Biochemist: The target is a C1q domain-containing protein from Pinctada imbricata.

Target sequence: MTRNLKAPSPIYFSATLSSTFITTKSSDILVYNNVITNKGNGYNPSNGTFVCPRDGTYLIAYSVLNKRQNTLHAYLRINGSDKIKAVARGDHTFTSAERVSIHELRKGDQVNVIVSEQGSQVFGYSFSNFAATYIPG

Starting nanobody sequence: EVQLQASGGGLVQPGGSLRLSCAASGISVSISEMSWYRQAPGKQREVVATISISGITNYQDSVEGRFTISRDMAKNTVYLQMNSLKPEDTAVYFCNAVDVRPGINDYWGQGTQVTVSS

A model of the two together, with the target as the first chain:
Amino acid sequence: MTRNLKAPSPIYFSATLSSTFITTKSSDILVYNNVITNKGNGYNPSNGTFVCPRDGTYLIAYSVLNKRQNTLHAYLRINGSDKIKAVARGDHTFTSAERVSIHELRKGDQVNVIVSEQGSQVFGYSFSNFAATYIPG
Amino acid sequence: EVQLQASGGGLVQPGGSLRLSCAASGISVSISEMSWYRQAPGKQREVVATISISGITNYQDSVEGRFTISRDMAKNTVYLQMNSLKPEDTAVYFCNAVDVRPGINDYWGQGTQVTVSS
Repeated sequence: MTRNLKAPSPIYFSATLSSTFITTKSSDILVYNNVITNKGNGYNPSNGTFVCPRDGTYLIAYSVLNKRQNTLHAYLRINGSDKIKAVARGDHTFTSAERVSIHELRKGDQVNVIVSEQGSQVFGYSFSNFAATYIPG
Repeated sequence: EVQLQASGGGLVQPGGSLRLSCAASGISVSISEMSWYRQAPGKQREVVATISISGITNYQDSVEGRFTISRDMAKNTVYLQMNSLKPEDTAVYFCNAVDVRPGINDYWGQGTQVTVSS
């Protein structure tokens, strides 16, 4: 006889940049504005921020395609604290950086992607993305 | 053969206006990301404005509210309307087109000089 155990309701989002984003200040938030999916409604495409809807373990991924900037530094930011860093060095070419990490989050925690350099270009057209999923158990 | 021909530069007083044009051939402005860049003497080339294939525009902070990128698909031409010009806008301005398909290919026009001085 198998026990009838139900997993918690799923929480996940996936978003891309629809067009090239130009940062307007240092440590600017990348607003991945093109929502592919947003189960649990934690991701806000108007400000680029995931607000954690439920305590637990989350897999979080981001990518940036650097459009011809010499160097682009990106960070995963959790509640204003910079965590997982990426660097894309371009020397007049298109270069990318990607990070995947696992975090314990609490309800209300804010997660977004930051670019250090003002005037940087992150290429759109789904070449750059931001996603997270709750991991049951 | 892809060609981007930028024109419309010149000498202008502070507070003045210029309109730059970038006529494209061999590539369509409607299916390319179009951008204007500028390079001042001794500085790195920097993005000024972009217009996406869907018409979404983005600007460098220092020009937002003063510059407008636009395109005329019938003329296959991209424009940069530059208002309230300042001496720090002095640079060579370049247009750029990016094919957004896999294998990303981009193309550059020759620059046009903009000089803002009294």

Structural biologist: The structures and binding effects here are all computed predictions, which only experiments could confirm.

Biochemist: What happens with S52H and I56R in the nanobody's CDR2?

Structural biologist: This candidate ranks worse than the start. Originally, binder S52 rests against target Y125, and binder I56 against target S19. The larger side chains may be hard to accommodate, but the mutant has no reliable pose to show it, and neither mutation can be singled out. The start remains the running best.

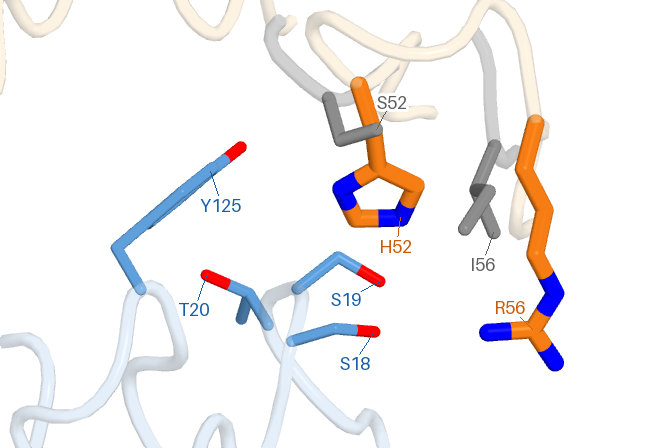
S52H and I56R beside target S18, S19, T20 and Y125, with old side chains gray, new ones orange and target residues blue. Only one of the repeated predictions is pictured each time, with dashes for its possible hydrogen bonds; the text counts only contacts that most of the models share.

Biochemist: What about N58R, also in CDR2?

Structural biologist: It ranks better and becomes the running best. The asparagine hydrogen-bonds to the backbone of target T20 and touches target I22. Arginine gives up that bond but lies against both F21 and I22 of the target. Its long side chain plausibly covers more of this hydrophobic patch while keeping its charged tip near water.

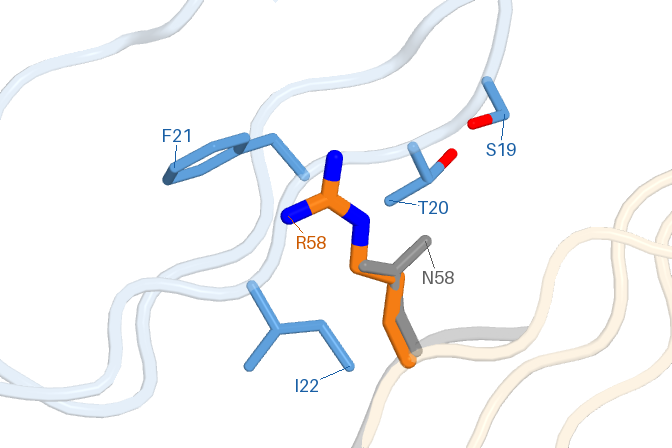
N58R with target S19, T20, F21 and I22.

Biochemist: With R58 in place, how do S52L and R58K fare?

Structural biologist: Together they are predicted to be highly damaging. Binder L52 loses the serine's contact with target Y125 and only grazes target S19 and T20, while K58 keeps target I22 but misses F21. Elsewhere, binder S35 and Y37 lose their hydrogen bonds to target K67 and Q121, and binder V47 leaves target I22, although binder T50 gains a bond to Q121. The disturbance spreads widely, and I can't assign it to either mutation alone.

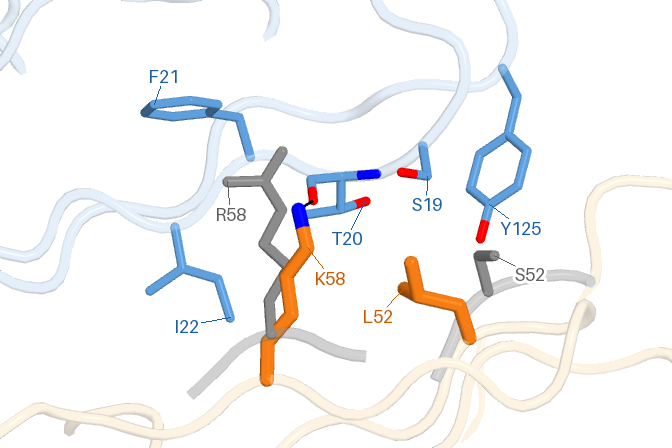
R58K and S52L near target S19, T20, F21, I22 and Y125.

Biochemist: What does E33F do in CDR1?

Structural biologist: It ranks far worse than the running best. Binder E33 forms a salt bridge with target K67, hydrogen-bonds to target T20 and Y125, and leans on that tyrosine. The mutant can't be placed with confidence, but phenylalanine has neither the charge nor the hydrogen-bond acceptors of glutamate, which probably explains the drop.

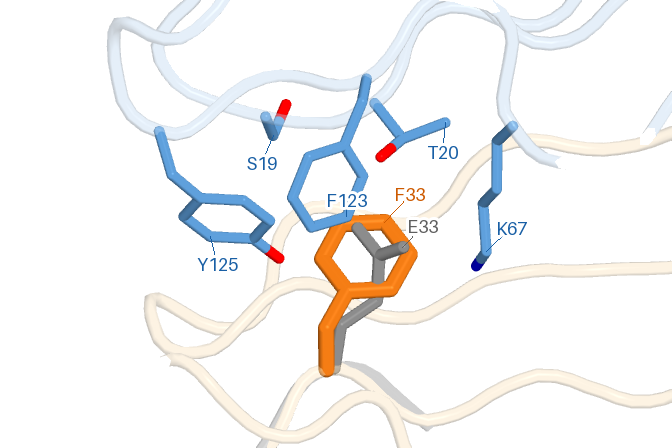
E33F laid onto the earlier design's pose, with target T20, K67, F123 and Y125.

Biochemist: And Y59V in CDR2?

Structural biologist: That is inferior by the score. The tyrosine only brushes target I22 and T24, and valine makes no lasting contact. Such marginal contacts explain little, though the ring might help support the nanobody's own structure.

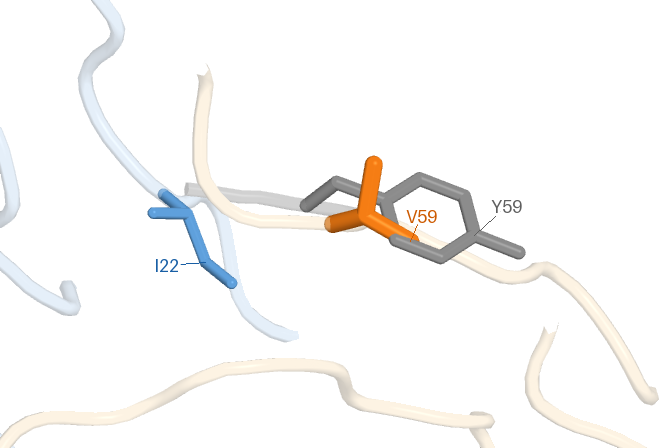
Y59V beside target I22.

Biochemist: How does S35A in CDR1 come out?

Structural biologist: It is computed to be unfavorable. Binder S35 hydrogen-bonds to target K67, whereas alanine has no consistent contact with the target. Since the mutation removes only a hydroxyl, the lysine seems to benefit from this polar partner alongside binder E33.

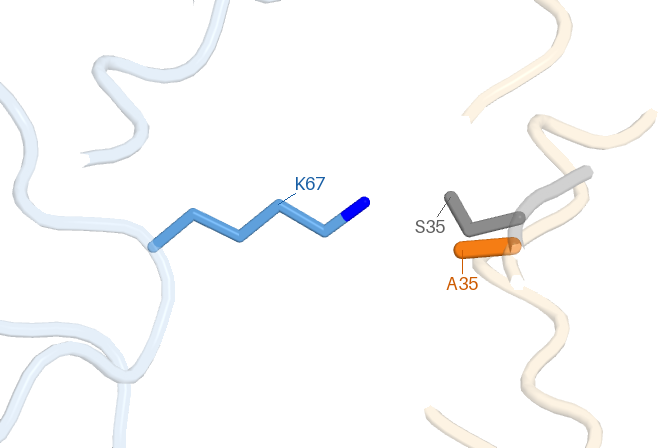
S35A beside target K67.

Biochemist: Back in CDR2, what about R58F?

Structural biologist: Phenylalanine ranks worse than arginine. It keeps target I22 but loses F21. Binder V47 and D61 also lose their contacts with target I22 and T24, while binder V100 picks up target F127. Hydrophobicity alone appears insufficient here, and arginine's reach and flexibility may matter more.

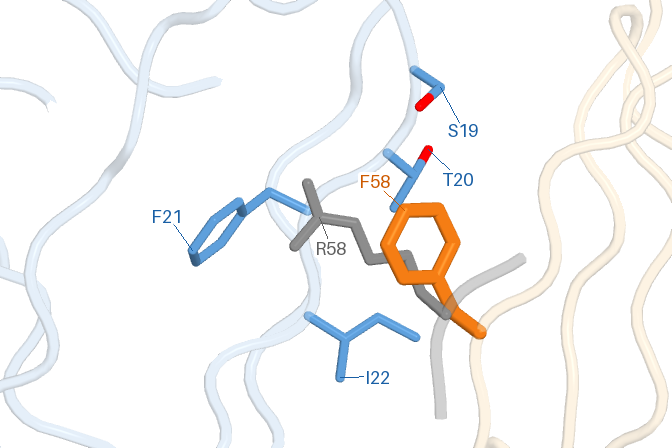
R58F with target S19, T20, F21 and I22.

Biochemist: What comes of pairing S54G in CDR2 with V98I in CDR3?

Structural biologist: The candidate is far inferior by the score. In the running best, binder S54 has no persistent target contact, while V98 sits against target F94 and F123. No dependable pose emerges for the mutant. Isoleucine could crowd those rings, or glycine could loosen CDR2, but the pair doesn't separate these possibilities.

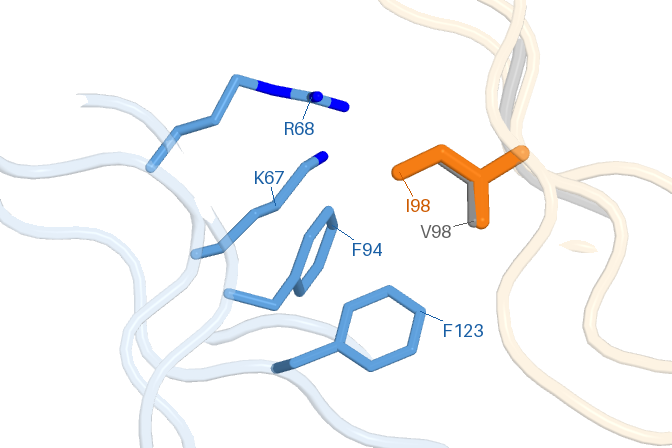
V98I among target K67, R68, F94 and F123.

Biochemist: And V100S, further along CDR3?

Structural biologist: It is predicted to be damaging. Valine touches target F123 and Y125, and serine retains only F123. A smaller, polar side chain probably covers this aromatic surface less well.

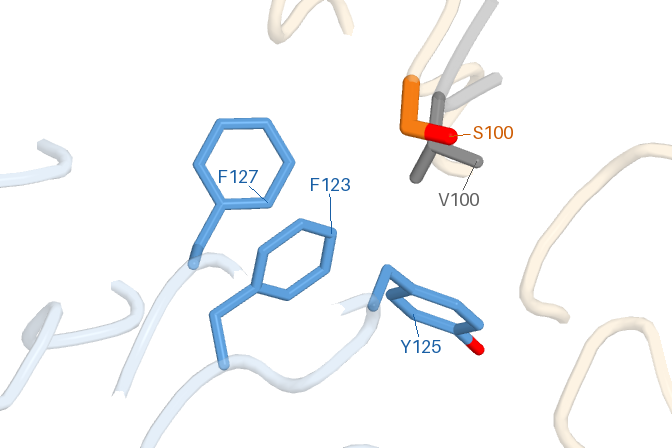
V100S with target F123, Y125 and F127.

Biochemist: How do I56N and R58Y do together in CDR2?

Structural biologist: They rank worse, so the running best still carries only N58R. There, binder I56 skims target S18 and S19, and asparagine loses even that. Binder Y58 hydrogen-bonds to target S19 and touches I22, but misses F21, as lysine and phenylalanine do. That fits a role for the F21 contact, although I56N may share the cost.

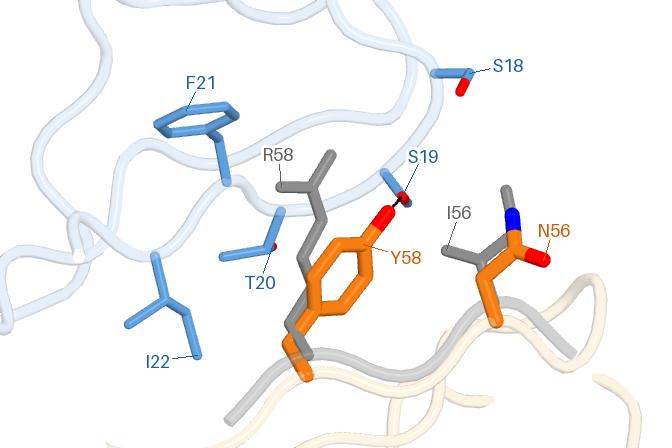
R58Y and I56N near target S18, S19, T20, F21 and I22.

Biochemist: What does S32D do in CDR1?

Structural biologist: It is predicted to be advantageous and joins N58R in the running best. Serine has no regular target contact, whereas D32 makes a backbone hydrogen bond with target Y125. Binder V100 also gains target F127, while binder I53 loses target Y125 and binder V98 loses target F94. Because the new bond involves backbone, the benefit may come from how the loop settles rather than from a charge pair.

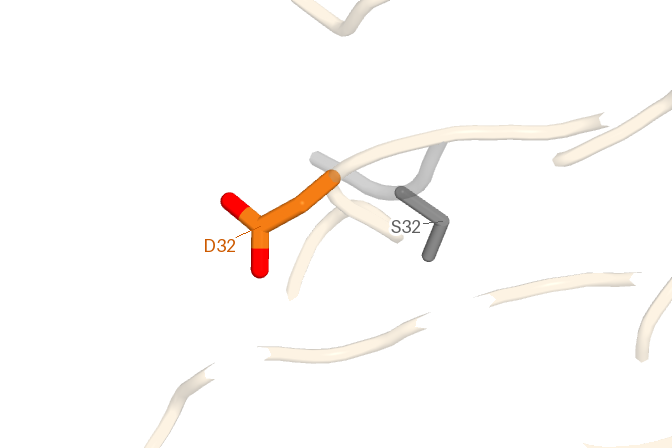
S32D, with no target residue close enough to be drawn.

Biochemist: On that background, what about E33K next door?

Structural biologist: The charge reversal is computed to be unfavorable. The nanobody adopts a different pose, with K33 hydrogen-bonding to the backbone of target T20 and touching target I22. Glutamate's salt bridge to target K67 and its contacts with target Y125 are gone. Along with E33F, this suggests that K67 favors an acidic partner here.

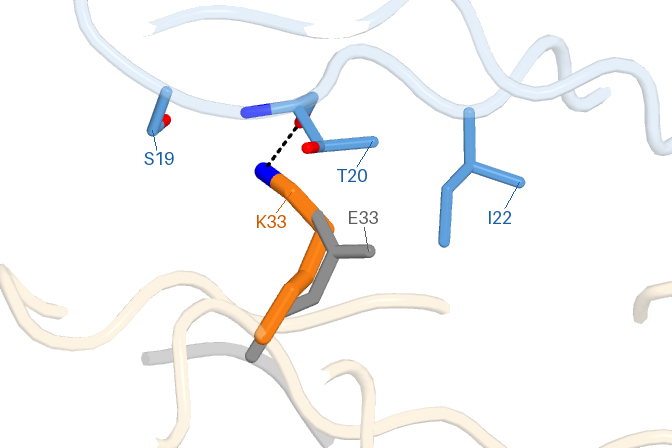
E33K with the old binder laid onto the new pose, near target S19, T20 and I22.

Biochemist: How do V100Y and I104F fare in CDR3?

Structural biologist: They rank far worse. In the running best, binder V100 and I104 both nestle against target F123 and F127, and I104 also reaches target F94. The mutant sits differently, with Y100 against target Y125 and F104 making a backbone hydrogen bond with target K67. The rings may be too bulky for the space the aliphatic side chains fill, though this candidate can't apportion the effect.

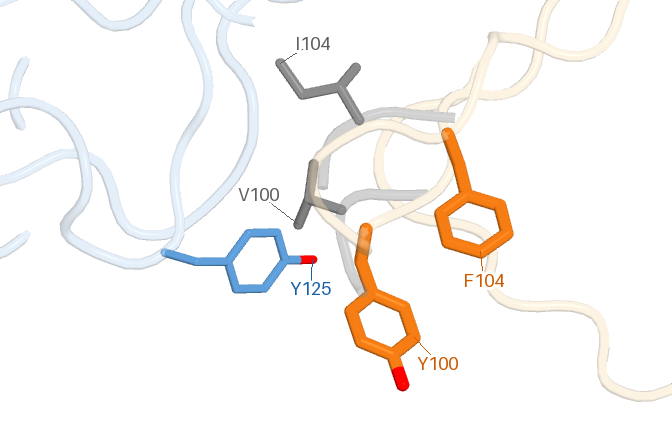
I104F and V100Y with the old binder laid onto the new pose, near target Y125.

Biochemist: What about V98K with D106I, in the same loop?

Structural biologist: That combination is computed to be strongly unfavorable. Beforehand, binder V98 touches target F123, and binder D106 forms a salt bridge with target R68 while contacting F94. The new pose is too uncertain to read. Placing a charge beside an aromatic patch and removing the acid opposite R68 could each be costly.

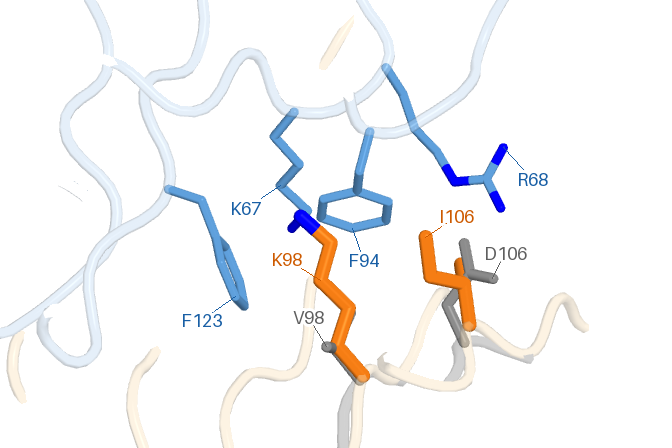
V98K and D106I laid onto the earlier design's pose, with target K67, R68, F94 and F123.

Biochemist: And I56T in CDR2 with D106E in CDR3?

Structural biologist: This candidate is superior by the score, and both mutations enter the running best. Binder T56 touches target S19 as isoleucine does. Binder E106 keeps the salt bridge with target R68 and the contact with F94, and now also packs against R68. Glutamate's extra methylene may improve that fit, and threonine may suit its polar neighbor, but neither mutation appears alone, so neither earns sole credit.

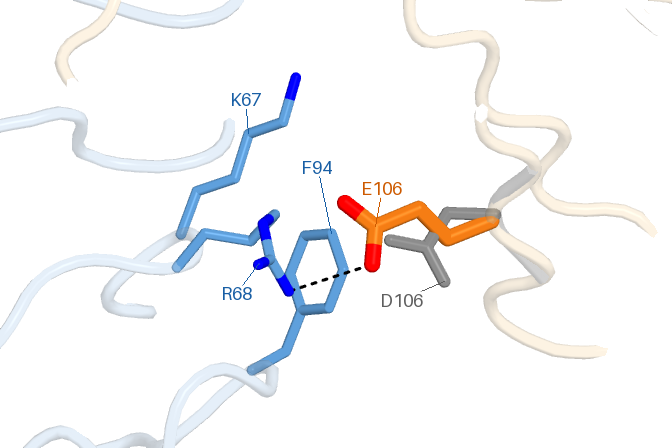
D106E with target K67, R68 and F94.

Biochemist: What does V100Y do as a single mutation on that design?

Structural biologist: It is predicted to be severely damaging, so valine stays. Tyrosine keeps target F127 but trades target F123 for Y125. It is therefore costly even without I104F. With serine also ranking worse, this position seems to prefer a compact hydrophobic side chain.

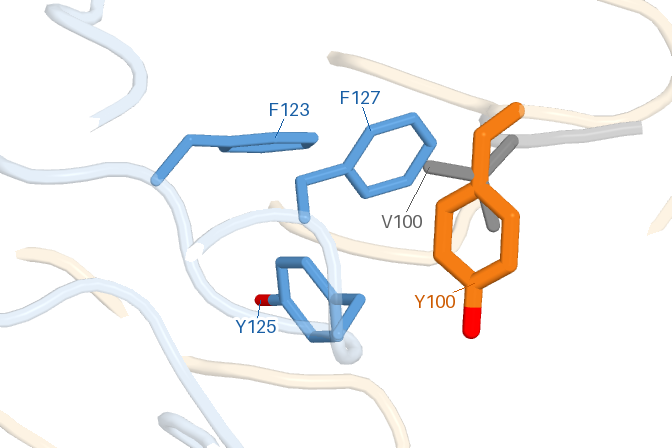
V100Y with target F123, Y125 and F127.

Biochemist: Which design is best overall?

Structural biologist: The one carrying S32D, I56T, N58R and D106E. It ranks far better than the start, and its interface is predicted with confidence.

Final sequence: EVQLQASGGGLVQPGGSLRLSCAASGISVSIDEMSWYRQAPGKQREVVATISISGTTRYQDSVEGRFTISRDMAKNTVYLQMNSLKPEDTAVYFCNAVDVRPGINEYWGQGTQVTVSS

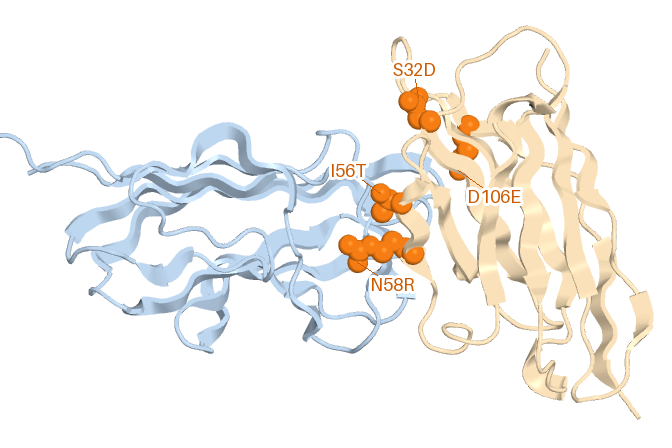
The whole final complex, with the target pale blue, the binder pale orange and side chains that differ from the start as orange spheres.

Biochemist: So what does this target want from a binder?

Structural biologist: The predictions favor polar partners for its basic residues and compact hydrophobic ones for its aromatic patch. Target K67 pairs with an acid at binder 33 and a hydroxyl at 35, and target R68 with an acid at binder 106, glutamate in the best design. Binder V98, V100 and I104 together cover target F94, F123 and F127. Arginine is favored at binder 58, the only residue tried there that spans target F21 and I22. Binder D32, E33 and the small S52 gather around target Y125, and binder T56 meets target S19. The nanobody's framework contributes too, including Y37 and V47 at target Q121 and W108 at target R68, though no candidate varies them.

The predictions argue against removing or reversing the charge at binder 33, dropping the hydroxyl at 35, replacing R58, or putting serine or tyrosine at 100. Valine at 59 is also disfavored, despite that position's slight contact. Larger residues at binder 52, 98 and 104, and loss of the acid at 106, call for caution, although that evidence comes only from paired mutations.